Researcher: The target is a FeoC-like transcriptional regulator from Chromatiaceae, possibly just one domain of it, and the binder is a nanobody.

Target sequence: MLADVRAYLRERPLASLQDIALHLKVPPEVAQELCAVWVRKGRAERIDCASGCANCQLCQGPPAELYRWRD

Starting nanobody: QVQLVESGGGLVQPGGSLRLSCAASGFTVSTIGLAWFRQAPGKEREGVSWLLRKDGSTTYVDSVKDRFTISRHNANNTVYLQMNMLKPEDTAIYYCAAYDVSGSSDPDADDEYWGQGTQVTVSS

This is the structural model for those sequences.
């Protein structure tokens, strides 16, 4: 589970929570908890794309919960 | 240190029931998300059921929904999977898994744990 999240995020600049969940074949709620492990370890960054997003160039779609790997 | 040990597998007729147990040691259950996975011969391991750490809610894949129930008993540090209305398609090795959402911030520490598996065979 955790290694699959790492591999998926390392292959791309950015991924949505929904895409991560689909890749892992787990519910989005489970994918979120797995991503939180990597965020706690400082290896992934959570980016919340809602109205008023500070990282607007990363938030070019509808509101979403995004992650990227920090190597 | 951290160990998950499954038991309760066996041979059962179609329509029967089994309860799998996963005894856990070496960690605090309140920080742990829990899951059951299964692997049929020649297939990839697939998720079956999850118990979320954040609120204790449960979720299932569609193929087992309303037949399987995941639960946790904190007093004996054990996770259960109640399997009812078993089908031949449920034949697999079943694995208990855990992930620690609130564990160490050390990037090198392990936070994912797997049991050895227990065989479930559904055959007439």
């Amino acid at each position: 589970m955790l290694a699959d999240v790492r591999a998926y995020l390392r292959e791309r600049p950015l991924a949505s929570l929904q895409d991560i969940a689909l890749h892992l074949k787990v519910p989005p709620e489970v994918a979120q908890e797995l991503c939180a492990v990597w965020v706690r370890k400082g290896r992934a960054e959570r980016i919340d794309c809602a109205s008023g997003c500070a990282n607007c160039q990363l938030c070019q779609g509808p509101p979403a919960e995004l992650y990227r790997w920090r190597d | 240190q951290v160990q998950l040990v499954e038991s309760g597998g066996g041979l059962v007729q179609p329509g029967g029931s089994l309860r799998l147990s996963c005894a856990a040691s070496g960690f605090t259950v309140s920080t742990i998300g829990l899951a059951w996975f299964r692997q049929a011969p020649g297939k990839e391991r697939e998720g079956v059921s999850w118990l979320l750490r954040k609120d204790g809610s449960t979720t299932y894949v569609d193929s087992v929904k309303d037949r399987f129930t995941i639960s946790r008993h904190n007093a004996n540090n054990t996770v259960y999977l109640q399997m009812n209305m078993l089908k031949p398609e449920d034949t697999a090795i079943y694995y208990c898994a855990a992930y620690d959402v609130s564990g160490s911030s050390d990037p090198d520490a392990d936070d994912e744990y797997w049991g050895q598996g227990t065989q479930v065979t559904v055959s007439s």

Where does the nanobody sit?

Modeller: On a mostly helical site comprising the target's N-terminus, M1 and L2, and the stretch from K25 to R43. That stretch offers hydrophobic residues around acidic E33, then basic R40, K41 and R43. Numbering is sequential along each chain, not by an antibody scheme. Nothing here has been made or tested, and all structures and outcomes are computed.

Researcher: The starting nanobody is our reference, the best design so far. Its R53, in CDR2, makes a backbone hydrogen bond to target E33. How does R53Y alter recognition?

Modeller: Predicted recognition is about unchanged, so the reference stays. Tyrosine keeps the bond, which needs no particular side chain.

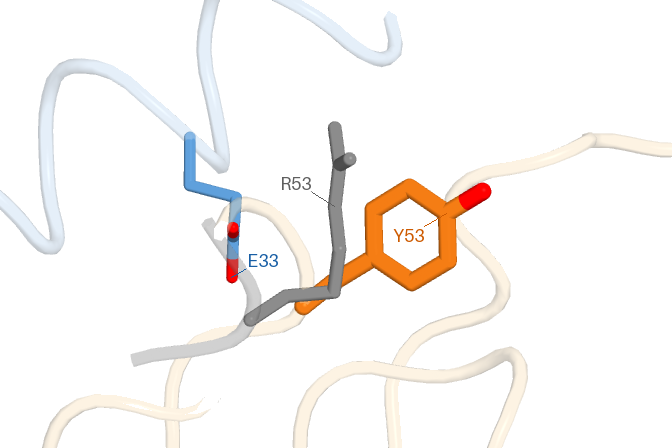
R53Y beside target E33, with the old side chain gray, the new one orange and target residues blue. Throughout, dashed lines are the polar contacts of just the one model drawn; a bond that most other predictions lack is treated as absent in the text.

Researcher: In CDR3, D100 has a backbone hydrogen bond to target R40. State how D100N alters the interaction.

Modeller: It leaves the predicted interaction essentially unaltered. Asparagine preserves the bond, suggesting that the charge matters little in this pose.

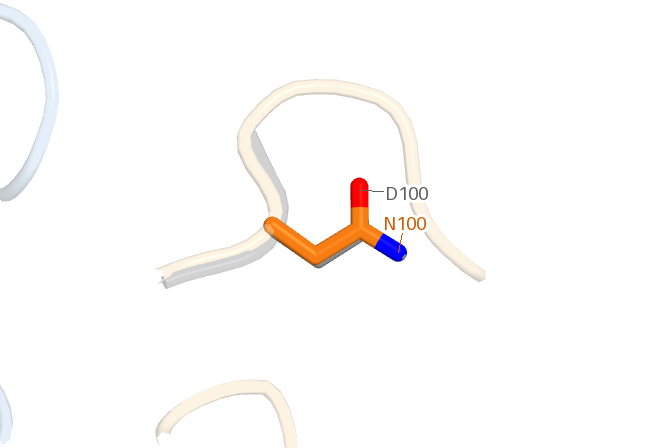
D100N, with no target residue near enough to draw.

Researcher: Next door, V101 rests against target E33 and bonds to R40 through the backbone. Does V101P reduce binding?

Modeller: No, predicted binding holds. Proline makes no steady contact, but binder D100 gains a salt bridge to target R40, which may compensate.

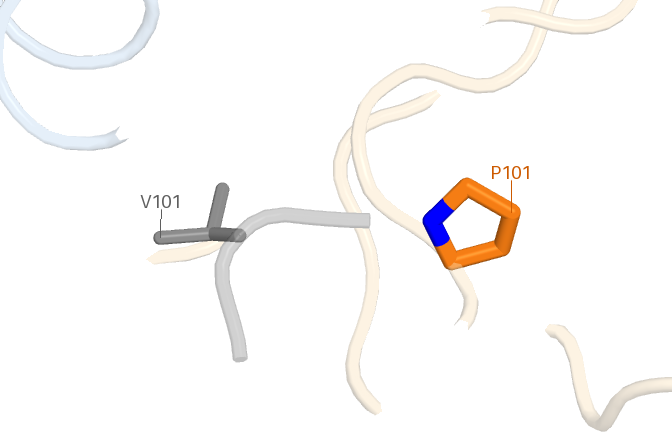
V101P, with the old binder overlaid on the new pose and no target residue in range.

Researcher: E112 in CDR3 lies against target M1 and L2 and hydrogen-bonds to their backbone. How would E112I, combined with R53Y, change the interaction?

Modeller: It would be expected to weaken it. Y53 keeps its bond, while I112 touches only M1 and cannot hydrogen-bond through its side chain. Since R53Y alone is neutral, E112I is the likelier cause.

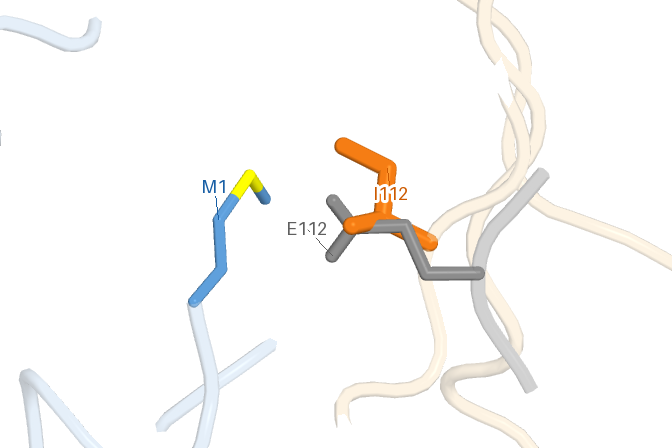
E112I beside target M1.

Researcher: In CDR3, S104 has a backbone bond to target R40, while D111 touches V37 and forms salt bridges with R40 and K41. How does S104D/D111V alter recognition?

Modeller: Modelled recognition stays about the same. D104 only grazes target K41, and V111 grazes L2. New contacts, including a salt bridge from binder E44 to target K25, may offset the losses.

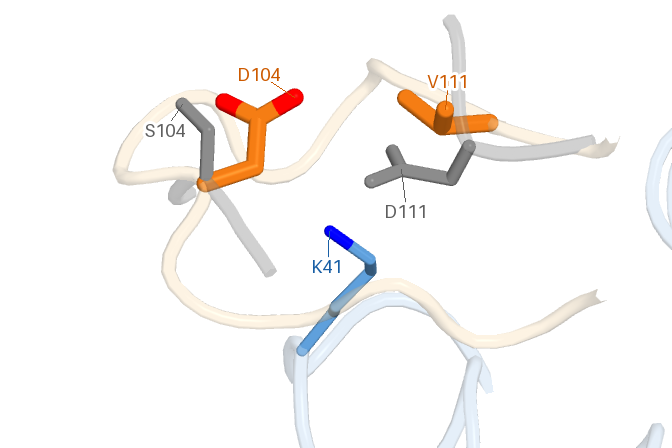
S104D/D111V near target K41, with the old binder overlaid on the new pose.

Researcher: R53 bonds to target E33, and D106 in CDR3 to K41, both through the backbone. State how R53K/D106S alters the interaction.

Modeller: The predicted interaction is enhanced, and this variant becomes the reference. Both bonds persist. Binder D100 now touches target V37 and forms a salt bridge with R40, although K53 sits near R40's like charge. CDR3 may settle more favorably, but neither substitution can be credited separately.

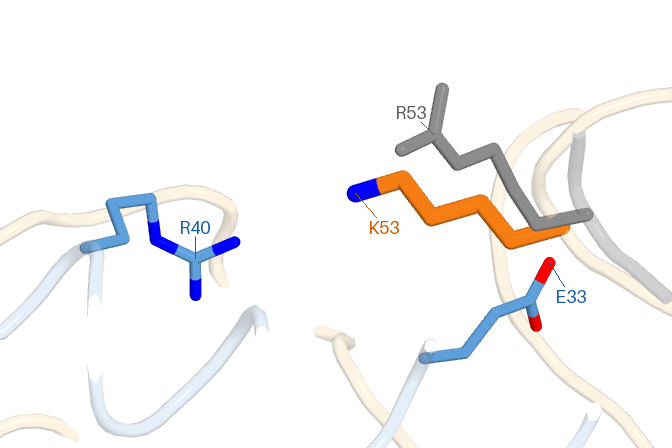
R53K with target E33 and R40.

Researcher: In that reference, CDR3's A109 has a backbone bond to target K41, and E112 still holds M1 and L2. Does A109Q/E112M reduce binding?

Modeller: Yes, predicted binding falls sharply. Q109 keeps its bond, and M112 touches M1 and L2 without hydrogen-bonding to them. Hydrophobic contact may be a poor replacement for those bonds, though A109Q could contribute.

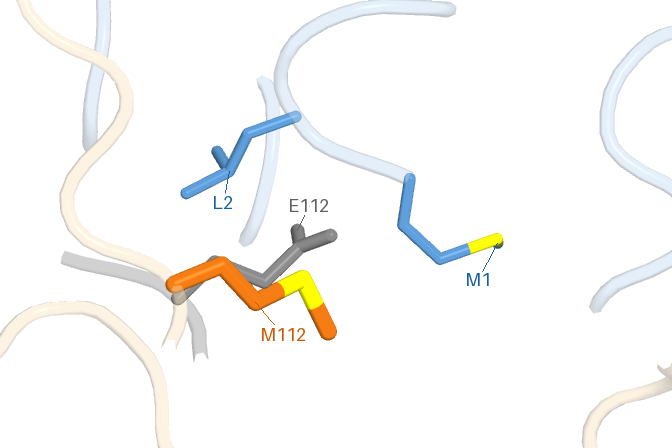
E112M with target M1 and L2.

Researcher: Y99 in CDR3 contacts target M1, E33 and L34 and hydrogen-bonds to E33. How would Y99S/E112Q, which also changes the partner of M1 and L2, affect the interaction?

Modeller: It would weaken it greatly in the predictions. Q112 retains the hydrogen bonds, but S99 only brushes L34. Losing the ring is a plausible cause, as is losing the charge near the target's positive N-terminus.

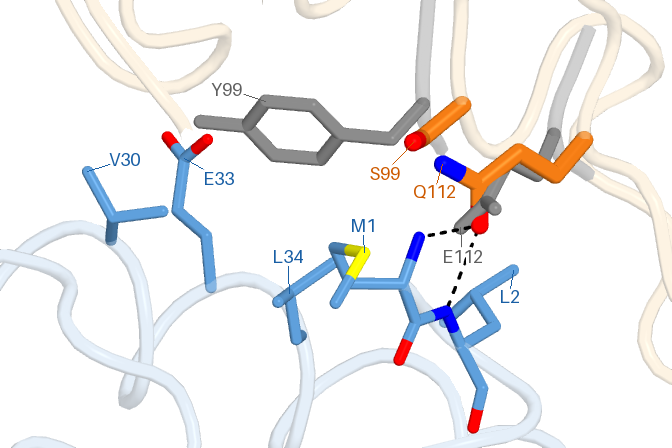
Y99S/E112Q with target M1, L2, V30, E33 and L34.

Researcher: G103 in CDR3 just grazes target R40. How does G103K/E112W, again replacing the glutamate at M1 and L2, alter recognition?

Modeller: Predicted recognition worsens. K103 finds no lasting partner. W112 reaches target M1, L2 and L34 but loses the hydrogen bonds, and binder Y99 lets go of M1. Crowding, or added positive charge near basic target residues, could be responsible.

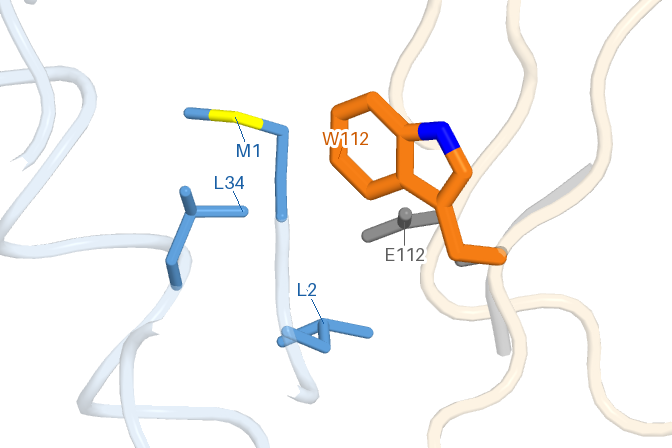
E112W with target M1, L2 and L34.

Researcher: In CDR2, W50 covers target V26, P27 and V30, and L52 meets E29, V30 and E33. State how W50K/L52M alters the interaction.

Modeller: The predicted interaction is greatly diminished, and the binder cannot be placed reliably. Lysine probably suits that hydrophobic patch poorly, but its effect cannot be separated from the methionine's.

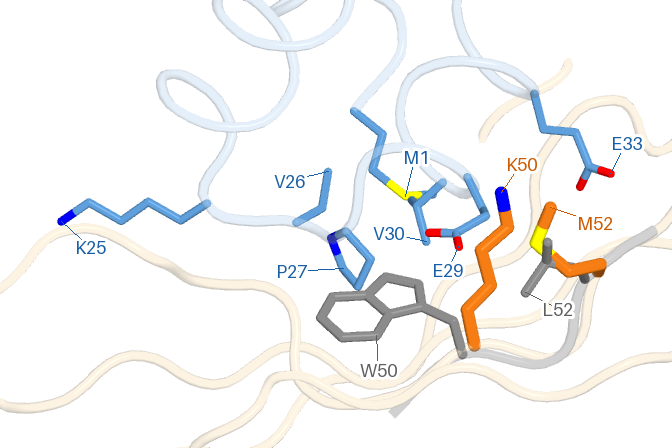
W50K/L52M near target residues including V26, P27, E29, V30 and E33.

Researcher: K53 and S104 have backbone bonds to target E33 and R40, respectively. Does K53R/S104D reduce binding?

Modeller: Yes, a reduction is predicted. R53 makes the same contacts as lysine, while D104 bonds to K41 instead, and binder D111 loses its salt bridge to R40. The loop may shift, though the arginine could also matter.

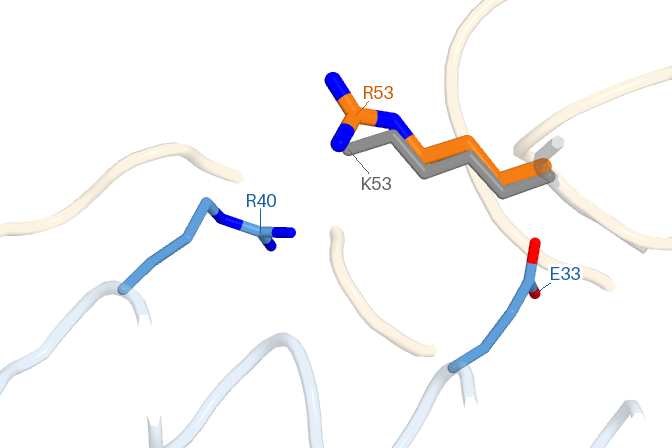
K53R with target E33 and R40.

Researcher: How would S104A alone, at that same link to target R40, change the interaction?

Modeller: It would weaken the modelled interaction. Alanine makes no steady contact, and binder S105 and D111 lose contacts with R40 too. Since the original bond involves backbone, serine may act by supporting the loop's shape.

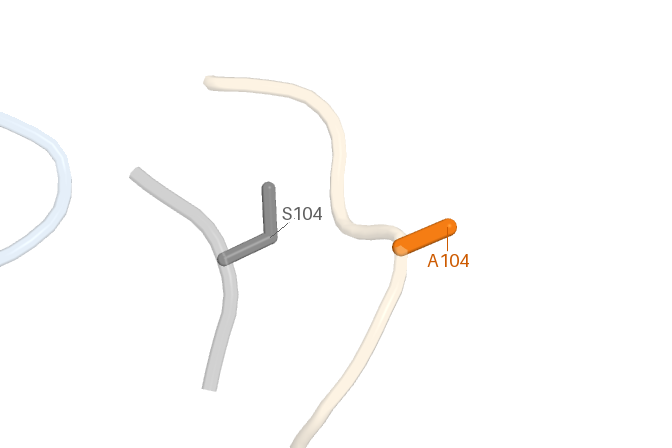
S104A, with the old binder overlaid on the new pose and no target residue in range.

Researcher: Y99 and E112 both touch target M1, and hydrogen-bond to E33 and the N-terminal backbone, respectively. How does Y99L/E112Y alter recognition?

Modeller: Predicted recognition worsens severely, with no dependable placement of the binder. Disturbing both neighbours of M1 at once may be too much, but their shares are unknown.

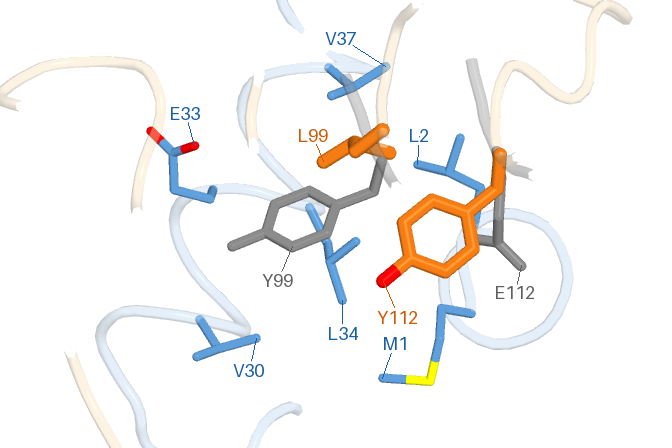
Y99L/E112Y near target M1, L2, V30, E33, L34 and V37.

Researcher: Y99F removes only the hydroxyl from the ring touching target M1, E33 and L34. State how it alters the interaction.

Modeller: The computed interaction is diminished. Phenylalanine keeps those contacts but loses the hydrogen bond to E33, suggesting that the hydroxyl itself is valuable.

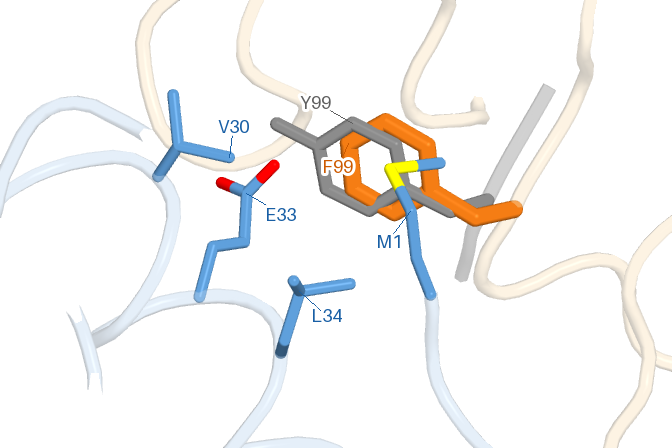
Y99F with target M1, V30, E33 and L34.

Researcher: Y99G removes that whole side chain. Does it reduce binding?

Modeller: Yes, it reduces predicted binding. Glycine has no steady contact, and binder D111 slips off target V37. Like phenylalanine, it cannot offer E33 a hydroxyl, and it may loosen the loop as well.

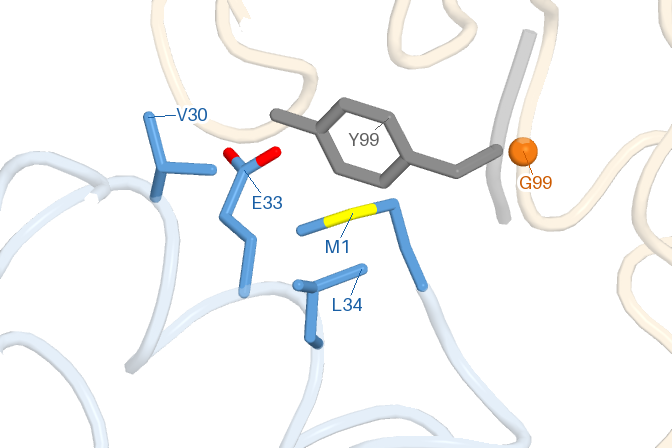
Y99G with target M1, V30, E33 and L34.

Researcher: T59 in CDR2 leans on target P27. How would T59N change the interaction?

Modeller: It likely wouldn't change the predicted interaction. Asparagine touches P27 too, so another small polar residue seems to serve.

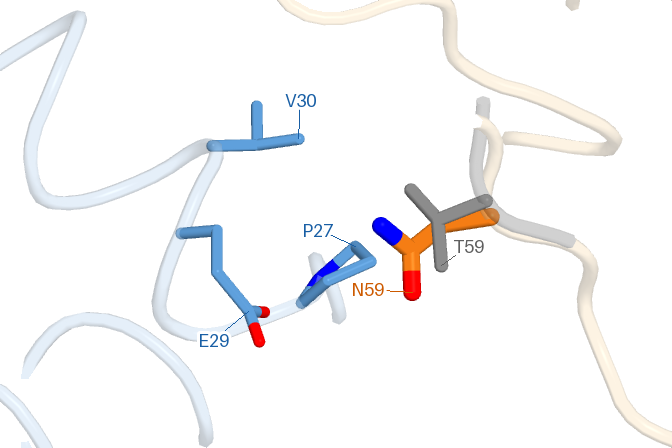
T59N with target P27, E29 and V30.

Researcher: D100 in the current reference touches target V37 and forms a salt bridge with R40. How does D100T alter recognition?

Modeller: Recognition is predicted to worsen. Threonine keeps V37 but loses the bridge, and binder S104 and S105 release R40, despite a new bridge from binder D108 to target R43. D100N was neutral in a design lacking the R40 bridge, so either context or threonine's branched shape may explain the difference.

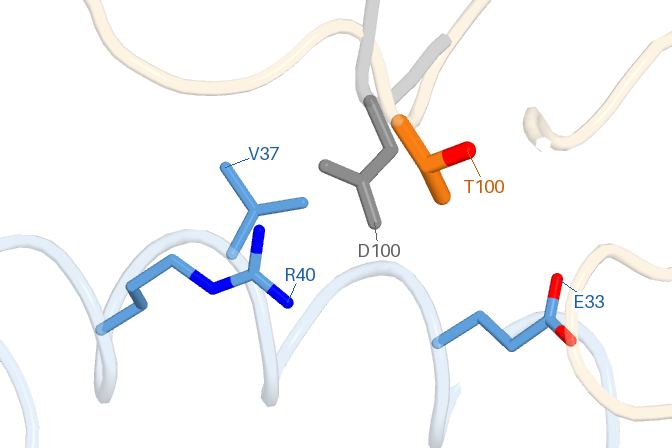
D100T with target E33, V37 and R40.

Researcher: L52 lies across target E29, V30 and E33. State how L52N alters the interaction.

Modeller: The modelled interaction is diminished. Asparagine only skims those residues, probably because a smaller, polar side chain covers V30 and the glutamates' carbon stems less well.

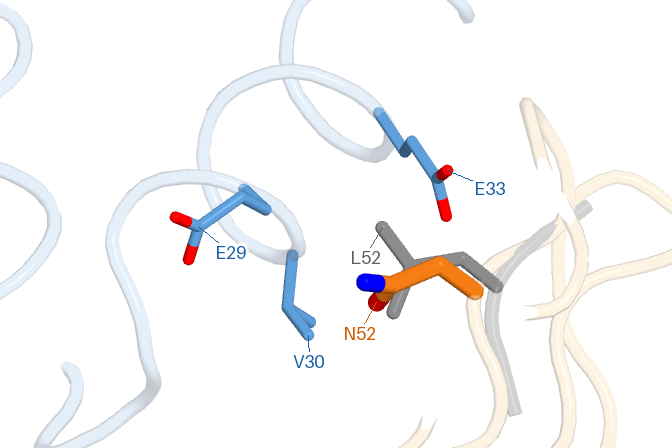
L52N with target E29, V30 and E33.

Researcher: Binder I32, in CDR1, has no steady contact with the target. Does I32Y reduce binding?

Modeller: No, it increases predicted binding, and this variant becomes the reference. Tyrosine has no steady contact either, so the effect is presumably indirect. Binder T59 gains a hydrogen bond to target E29, V101 touches E33, and K53 no longer lies near R40, while D100 loses its bridge. The T59 bond also appears in poorer variants, so the contacts do not fully explain the gain.

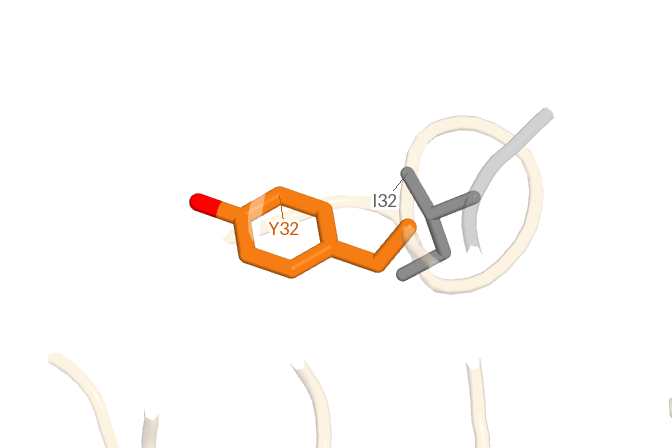
I32Y, with no target residue near enough to draw.

Researcher: Which design is best overall?

Modeller: The one carrying I32Y/R53K/D106S. It is predicted to bind far better than the start, with moderate confidence in the interface.

Final nanobody: QVQLVESGGGLVQPGGSLRLSCAASGFTVSTYGLAWFRQAPGKEREGVSWLLKKDGSTTYVDSVKDRFTISRHNANNTVYLQMNMLKPEDTAIYYCAAYDVSGSSSPDADDEYWGQGTQVTVSS

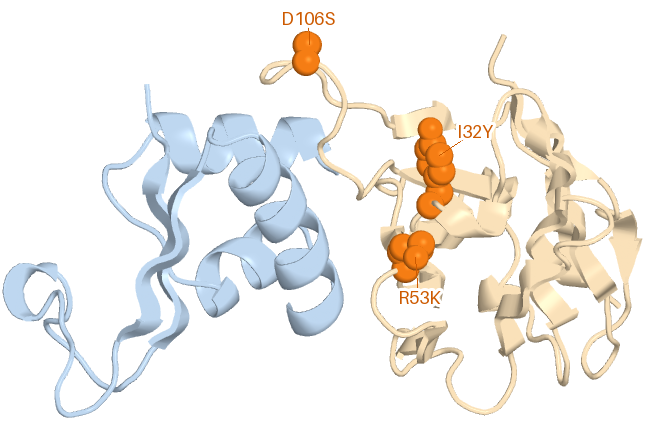
The final complex, with the target pale blue, the binder pale orange and side chains that differ from the start as orange spheres.

Researcher: What does this target want from a binder?

Modeller: The predictions favor hydrophobic cover for target V26, P27 and V30, supplied by binder W50 and L52. They favor tyrosine at binder position 99, with its ring against target M1 and L34 and its hydroxyl bonded to E33. Glutamate at binder 112 suits the target's N-terminal backbone: every variant replacing it fares worse, although each carries a second substitution. That contact could differ if the natural chain starts earlier.

Along the target's basic edge, the best model uses CDR3 backbone bonds to R40 and K41, with salt bridges from binder D108 to target R43 and binder D110 to target R6. Serine at binder 104 is preferred to alanine, and tyrosine at 32 to isoleucine, perhaps for shaping the loops. Lysine at 53 and serine at 106 are favored as a pair, while 59 accepts threonine or asparagine.

The predictions argue against asparagine at 52, threonine at 100, stripping the hydroxyl or ring from 99, and trading the hydrogen bonds of 112 for hydrophobic bulk.